# Side-chain replacements in a minibinder against a PTS EIIB type-2 domain

The target is a PTS EIIB type-2 domain-containing protein from the Terrabacteria group.

Target sequence: MTSIHGGSIRKVVVACDAGMGSSVMLASQLRRELRGAPVIVEHHSIATIPDDADVVLCQLGLAGRARAGAPGSVVVGFRMFLGDPAVARVVAAVKQGGVVFGTPGS

Starting binder sequence: SNSVVERFKRLFAEFVKNHPEYAELFAESYADYLAYIQELANSDDEEDQEEAEVLAAAFTKWMHQEVKRREAA

Modelled complex:
Amino acid sequence: MTSIHGGSIRKVVVACDAGMGSSVMLASQLRRELRGAPVIVEHHSIATIPDDADVVLCQLGLAGRARAGAPGSVVVGFRMFLGDPAVARVVAAVKQGGVVFGTPGS
Amino acid sequence: SNSVVERFKRLFAEFVKNHPEYAELFAESYADYLAYIQELANSDDEEDQEEAEVLAAAFTKWMHQEVKRREAA
């Protein structure tokens, strides 16, 4: 999936390699920023992304694997665990309504 | 306040002392967690202060589990 309207987002998944604890922190930040919105935030490994994930956030280097494992999700790659603009765009789309575009394929 | 922050710093310093070969592996993640835990601990929101404790515990557990996993291989 290549894009989704923010009003349609119900589940955001932060996906990581098994050894990446910083994804837990990012999921915590997202839950805090999205308090009150009808959106669930989960943290999963790339291998266990649930089928009902609308948006998958992962580091750019993992985006290809995330697209392969989650073809029904919009995959958004980020570079920074704190303050990344791609993450901010997902939050803004949920809160304000807008389109989230997936990160282009490698 | 800063009690969770000081405990988190102390636990990481102890981890680095005991596992110097793993310190670099966690350094960037630690810096990110520390910054966020400081923000949460300074918040007036009780949920934020509780989350600081949860994250400090989760990071500490993750470090020790990762060392165990790598040494078992």
């Amino acid at each position: 999936m290549t894009s989704i309207h923010g009003g349609s987002i119900r589940k955001v998944v932060v996906a990581c390699d098994a050894g990446m604890g910083s994804s837990v922190m990012l999921a915590s930040q997202l839950r805090r920023e999205l308090r009150g919105a009808p959106v669930i935030v989960e943290h999963h490994s790339i291998a266990t992304i649930p089928d009902d994930a609308d948006v998958v956030l992962c580091q750019l280097g993992l985006a290809g694997r995330a697209r392969a494992g989650a073809p029904g999700s919009v995959v958004v790659g980020f570079r920074m665990f704190l303050g990344d603009p791609a993450v901010a765009r997902v939050v803004a789309a949920v809160k304000q309504g807008g389109v989230v575009f997936g990160t282009p394929g490698s | 306040s800063n009690s969770v922050v000081e405990r988190f710093k102390r636990l990481f310093a102890e981890f680095v002392k005991n596992h110097p070969e793993y310190a670099e592996l966690f350094a960037e993640s630690y810096a990110d967690y520390l910054a966020y835990i400081q923000e949460l601990a300074n918040s007036d929101d009780e949920e934020d202060q509780e989350e600081a404790e949860v994250l400090a515990a989760a990071f500490t557990k993750w470090m020790h589990q990762e060392v165990k996993r790598r040494e078992a291989a």

Every structure and binding outcome here comes from computation, not experiment.

1. The replacements E50R, A57G and W62Y give a variant that scores far below the starting binder, which remains the working design. Binder W62 originally lies against target G19, M20 and G21 and hydrogen-bonds to the G19 backbone, while the other two positions make no steady contact. The variant cannot be placed reliably on the target. A smaller aromatic ring or a helix-loosening glycine could be responsible.

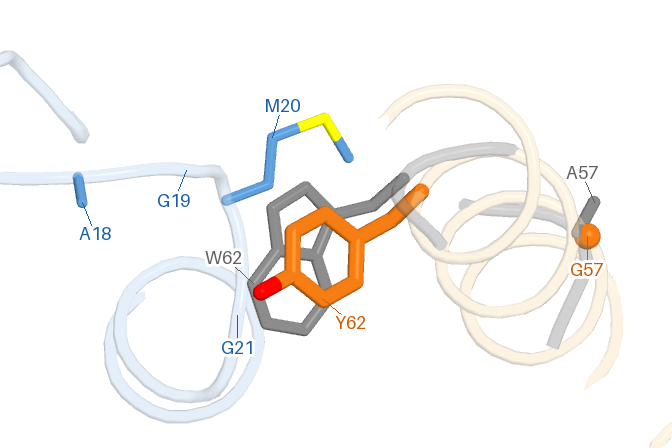
W62Y and A57G are shown with target A18, G19, M20 and G21, with old side chains gray, new ones orange and target residues blue. Dashes in these pictures mark polar contacts in a single prediction; some don't hold up in repeat predictions, and the text doesn't count them.

2. Together, S43Y, E47Q and D48E are predicted to be strongly deleterious. In the working design, binder E47 forms a salt bridge with target R35, binder D48 bridges to both target R32 and R35, and binder S43 grazes that R32. No dependable complex emerges afterward. Removing one charge and lengthening another acid may spoil the fit to the arginines.

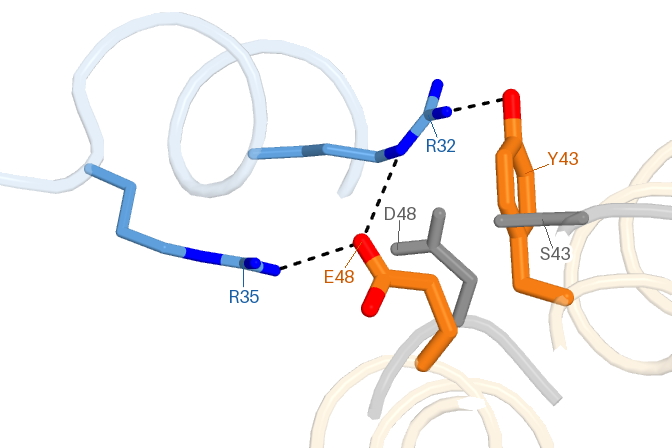
D48E and S43Y appear with target R32 and R35.

3. With E39Q and D48E, the binder is much less likely to bind, by the model. Both original acids pair with target R32, and binder D48 also reaches target R35. Glutamine cannot make a salt bridge, and glutamate holds its charge one carbon farther out than aspartate. Either change could matter, but the new contacts are uncertain.

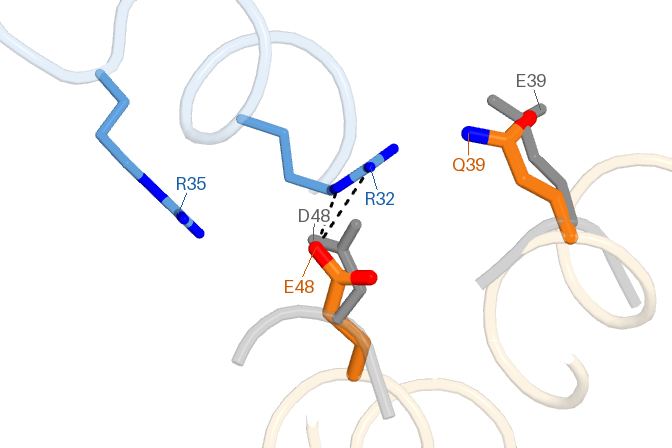
Target R32 and R35 are drawn with D48E and E39Q.

4. Combining Y33R, A35K and E39L is expected to hurt badly. Binder Y33 rests on target G21 and M25 and hydrogen-bonds to the glycine backbone, while binder A35 skims target L82. The variant has no trustworthy placement. It gives up that ring and an acid paired with target R32, and adds positive charges beside nonpolar residues, all plausible costs.

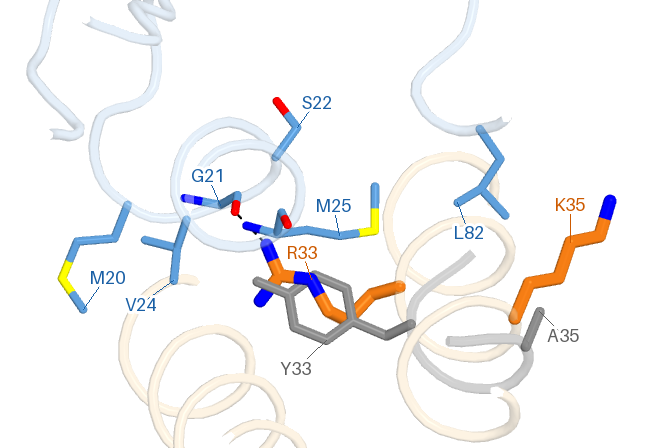
Y33R and A35K are shown with target residues including G21, M25 and L82.

5. The pair E51S and L55A scores far below the working design. Both original side chains meet target S28 from the binder's third helix, the glutamate through a hydrogen bond and the leucine through packing. Serine and alanine may be too short to span the gap, although no reliable structure is available to confirm this.

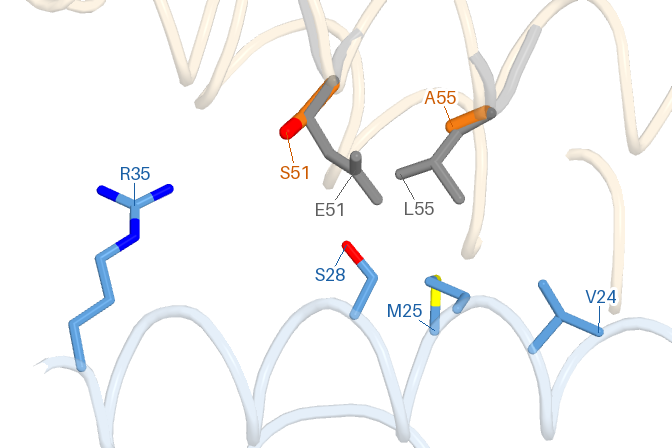
L55A and E51S are overlaid on the earlier pose, with target V24, M25, S28 and R35.

6. D32H, Y33M and D48Q are predicted to destabilize the complex severely. Beforehand, binder D32 sits against target M25 and L82, next to the contacts of binder Y33. Methionine lacks tyrosine's hydrogen-bonding hydroxyl, and glutamine lacks the charge that binder D48 offers target R32 and R35. Two patches may suffer at once, but the variant's position is unresolved.

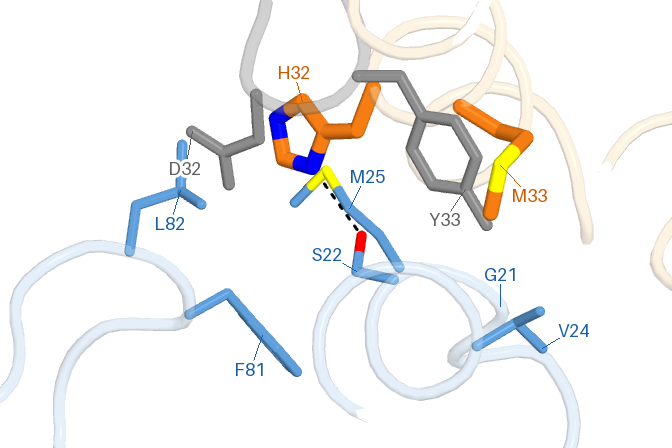
Y33M and D32H appear with target residues including G21, M25, F81 and L82.

7. The model finds a variant carrying Y33T and E51K far less likely to bind. It offers no firm picture of the new contacts. Threonine is probably too small to cover target G21 and M25 as tyrosine does, and lysine replaces the hydrogen-bond acceptor facing target S28 with a positively charged donor.

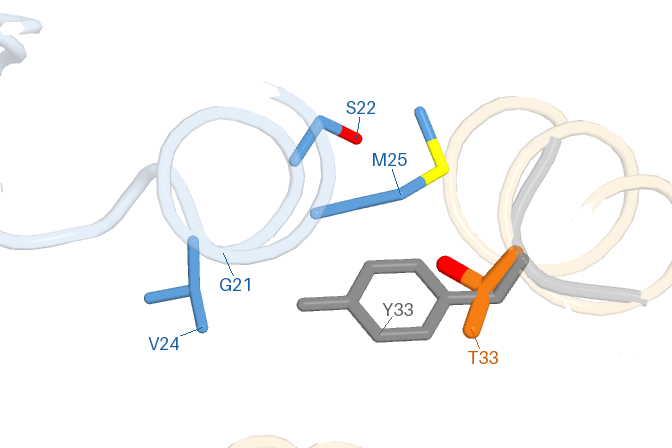
Y33T is laid onto the earlier pose beside target G21, S22, V24 and M25.

8. D32Q, L40I and E51K are together predicted to be highly deleterious. Binder L40 originally leans on target R32, and isoleucine, which branches nearer the backbone, may fit differently there. The contacts with target M25, L82 and S28 are also at stake, and no credible complex results. E51K recurs from variant 7, making it a suspect without isolating it.

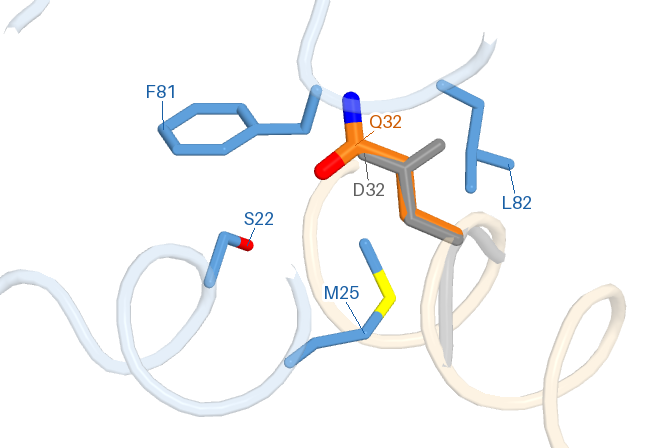
D32Q is superimposed on the earlier pose with target S22, M25, F81 and L82.

9. Introducing D32I and L55Y is expected to hurt greatly. Isoleucine might seem suited to target M25 and L82, the nonpolar neighbours of binder D32, while tyrosine may be too bulky where binder L55 meets target S28. Without a dependable arrangement for the variant, neither idea can be checked.

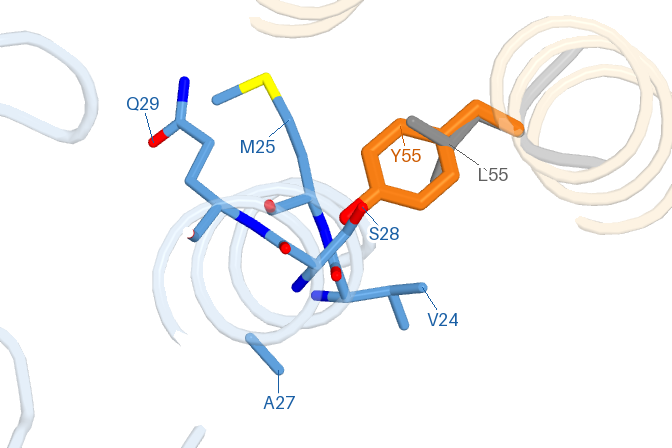
L55Y is set on the earlier pose with target residues including V24, M25 and S28.

10. L40K, L55F and E66P score far below the working design, which is still the starting sequence. Lysine puts a positive charge where leucine touches target R32, and phenylalanine adds bulk opposite target S28. Binder E66 only brushes target G19, but proline could distort its helix. These remain inferences, since the variant's placement is uncertain.

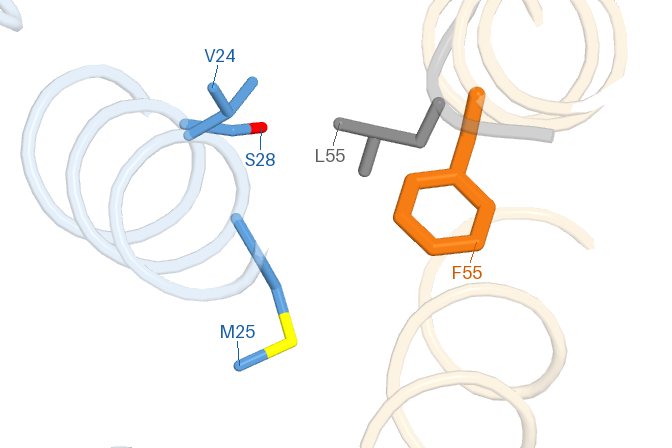
L55F is overlaid on the earlier pose near target V24, M25 and S28.

11. V16I, V54R and A58V are predicted to be beneficial, and all three enter the working design. None of the old side chains touches the target steadily. Binder V58 now packs against target V24, a nonpolar match that may explain the gain. Binder I16 makes no steady contact, and binder R54 sits near the like charge of target R31, so a favorable set may include an unhelpful replacement.

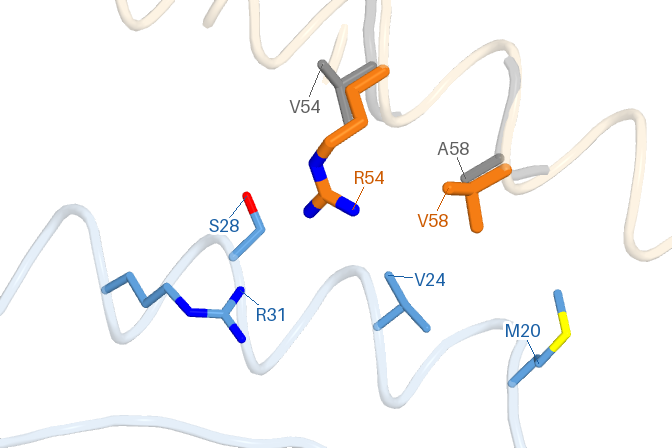
V54R and A58V are shown with target M20, V24, S28 and R31.

12. S29P with W62Y is predicted to destabilize the complex greatly, and the variant is set aside. Binder S29 hydrogen-bonds to target S22, which proline hardly reaches. Binder W62, by now without its backbone hydrogen bond, lies against target M20 and G21, whereas tyrosine touches target G19 and G21. Losing the serine's bond or the tryptophan's broad surface could account for the drop.

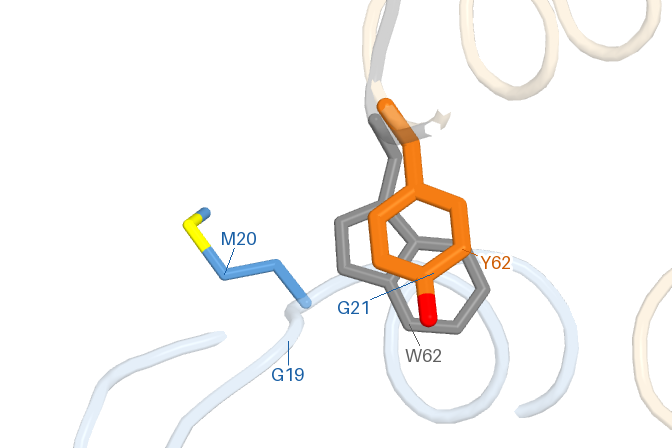
W62Y appears with target G19, M20 and G21.

13. With L11D, A35T and R70H, the binder is more likely to bind, by the model, and all three are carried forward. Binder T35 settles against target L82, which alanine only skims. Binder positions 11 and 70 have no steady contact before or after, so threonine's added bulk is the simplest explanation, though it is not tested alone.

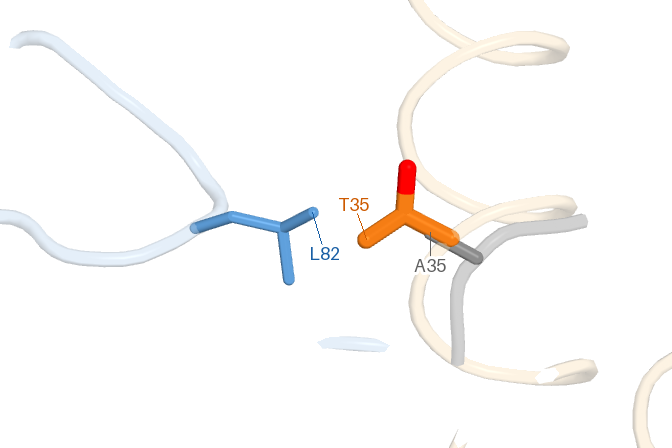
A35T is drawn beside target L82.

14. The combination of Y33Q, L55V and E66Q scores far below the working design and is dropped. It removes the ring covering target G21 and M25, shortens the side chain against target S28, and neutralizes an acid that grazes target G19. Its contacts cannot be assigned reliably, but lost packing would agree with earlier variants at binder positions 33 and 55.

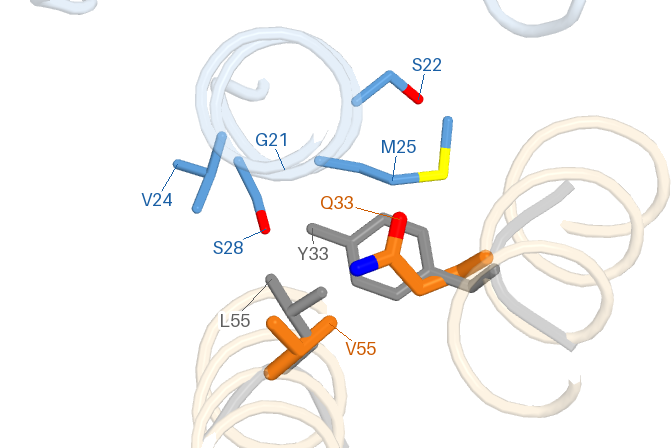
Y33Q and L55V are laid onto the earlier pose with target residues including G21, M25 and S28.

15. E28Q and S29P are expected to help, and both join the working design. Binder position 28 has no steady contact either way, and proline again trades the hydrogen bond to target S22 for a glancing touch. Elsewhere, binder Y36 gains a hydrogen bond to the backbone of target S28, perhaps through a small shift of the second helix. Since proline is tolerated here, W62Y becomes the likelier cause of the drop in variant 12.

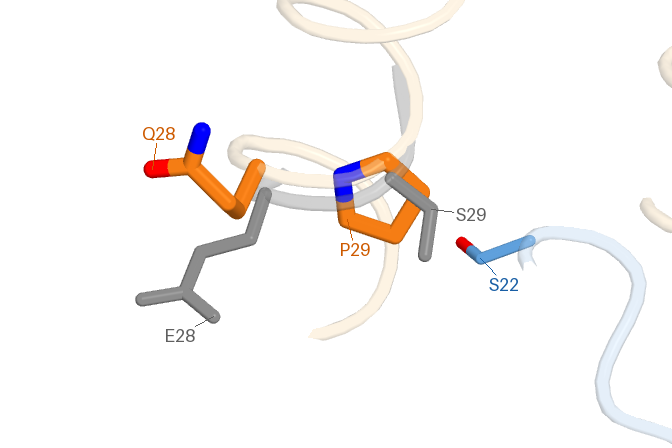
S29P and E28Q are shown with target S22.

16. P29F, L55M and E66Q are predicted to be deleterious, so the working design stands. Binder F29 packs against target S22, binder M55 reaches target M25 as well as S28, and binder position 66 remains without a steady partner. The contacts do not explain the decline, a reminder that more touching need not mean a better predicted fit.

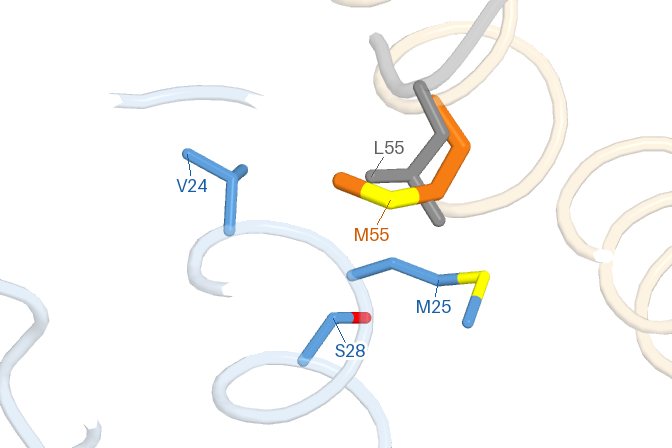
L55M appears with target V24, M25 and S28.

17. By the model, E39D, E51Y and E66L make binding much less likely, and none is kept. Aspartate retains the charge of binder E39 but may fall short of target R32. Tyrosine puts a large ring where binder E51 hydrogen-bonds to target S28, while binder E66 has no steady contact to lose. The resulting complex is too uncertain to interpret further.

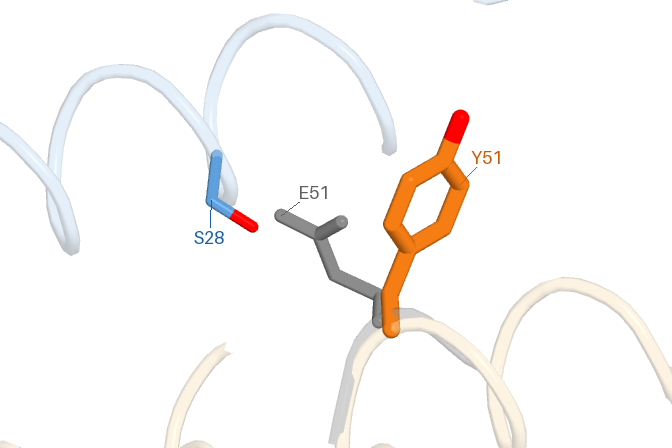
E51Y is superimposed on the earlier pose beside target S28.

18. A variant with E39R, E47G and R54E scores below the working design and is not adopted. The salt bridges from binder positions 39 and 47 to target R32 and R35 disappear, as does the packing of binder L40 against target R32. Binder E54 ends the like-charge encounter with target R31 but forms no steady contact. Any relief there seems outweighed by the losses.

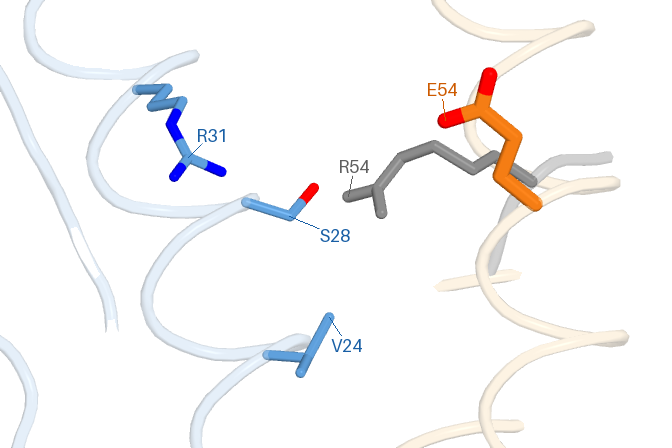
R54E is shown with target V24, S28 and R31.

The best design overall is variant 15, carrying L11D, V16I, E28Q, S29P, A35T, V54R, A58V and R70H. It scores far above the start, and its interface is predicted with confidence.

Final binder sequence: SNSVVERFKRDFAEFIKNHPEYAELFAQPYADYLTYIQELANSDDEEDQEEAERLAAVFTKWMHQEVKRHEAA

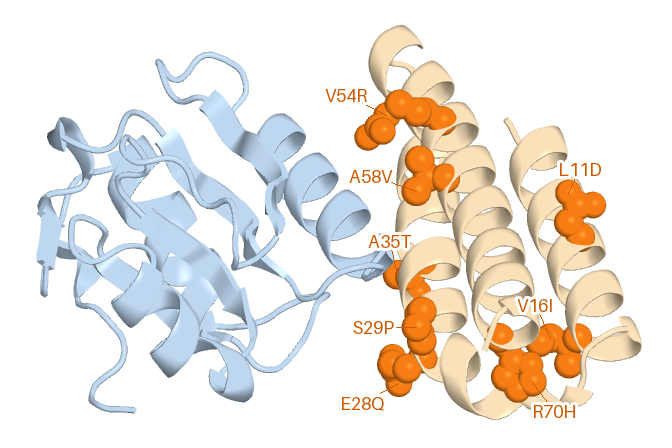
The whole final complex shows the target in pale blue and the binder in pale orange, with side chains that differ from the start as orange spheres.

The predictions favor an acidic cluster facing target R32 and R35. Binder E39 and D48 pair with the first arginine, binder D45, E47 and D48 pair with the second, and binder L40 packs against the first. Side-chain length may matter as well as charge, although the swaps between aspartate and glutamate always come with other replacements.

Along the rest of the site, the predictions favor aromatic and moderately sized side chains. Binder Y33 covers target G21 and M25, binder Y36 lies along target M25, S28, Q29 and R32, and both tyrosines hydrogen-bond to the target backbone. Binder W62 meets target G21, binder D32 rests on target M25 and L82, and binder E51 and L55 give target S28 a hydrogen-bond partner and a packing surface. Modest growth at the edges accompanies predicted gains, with binder T35 against target L82 and binder V58 against target V24, and proline is accommodated at binder position 29.

The changes to avoid, by these predictions, are neutralizing or reversing the binder's interface acids, removing its Y33 ring, shrinking its W62, and replacing its L55 with either smaller or bulkier residues. Each preference is inferred from replacements made in combination.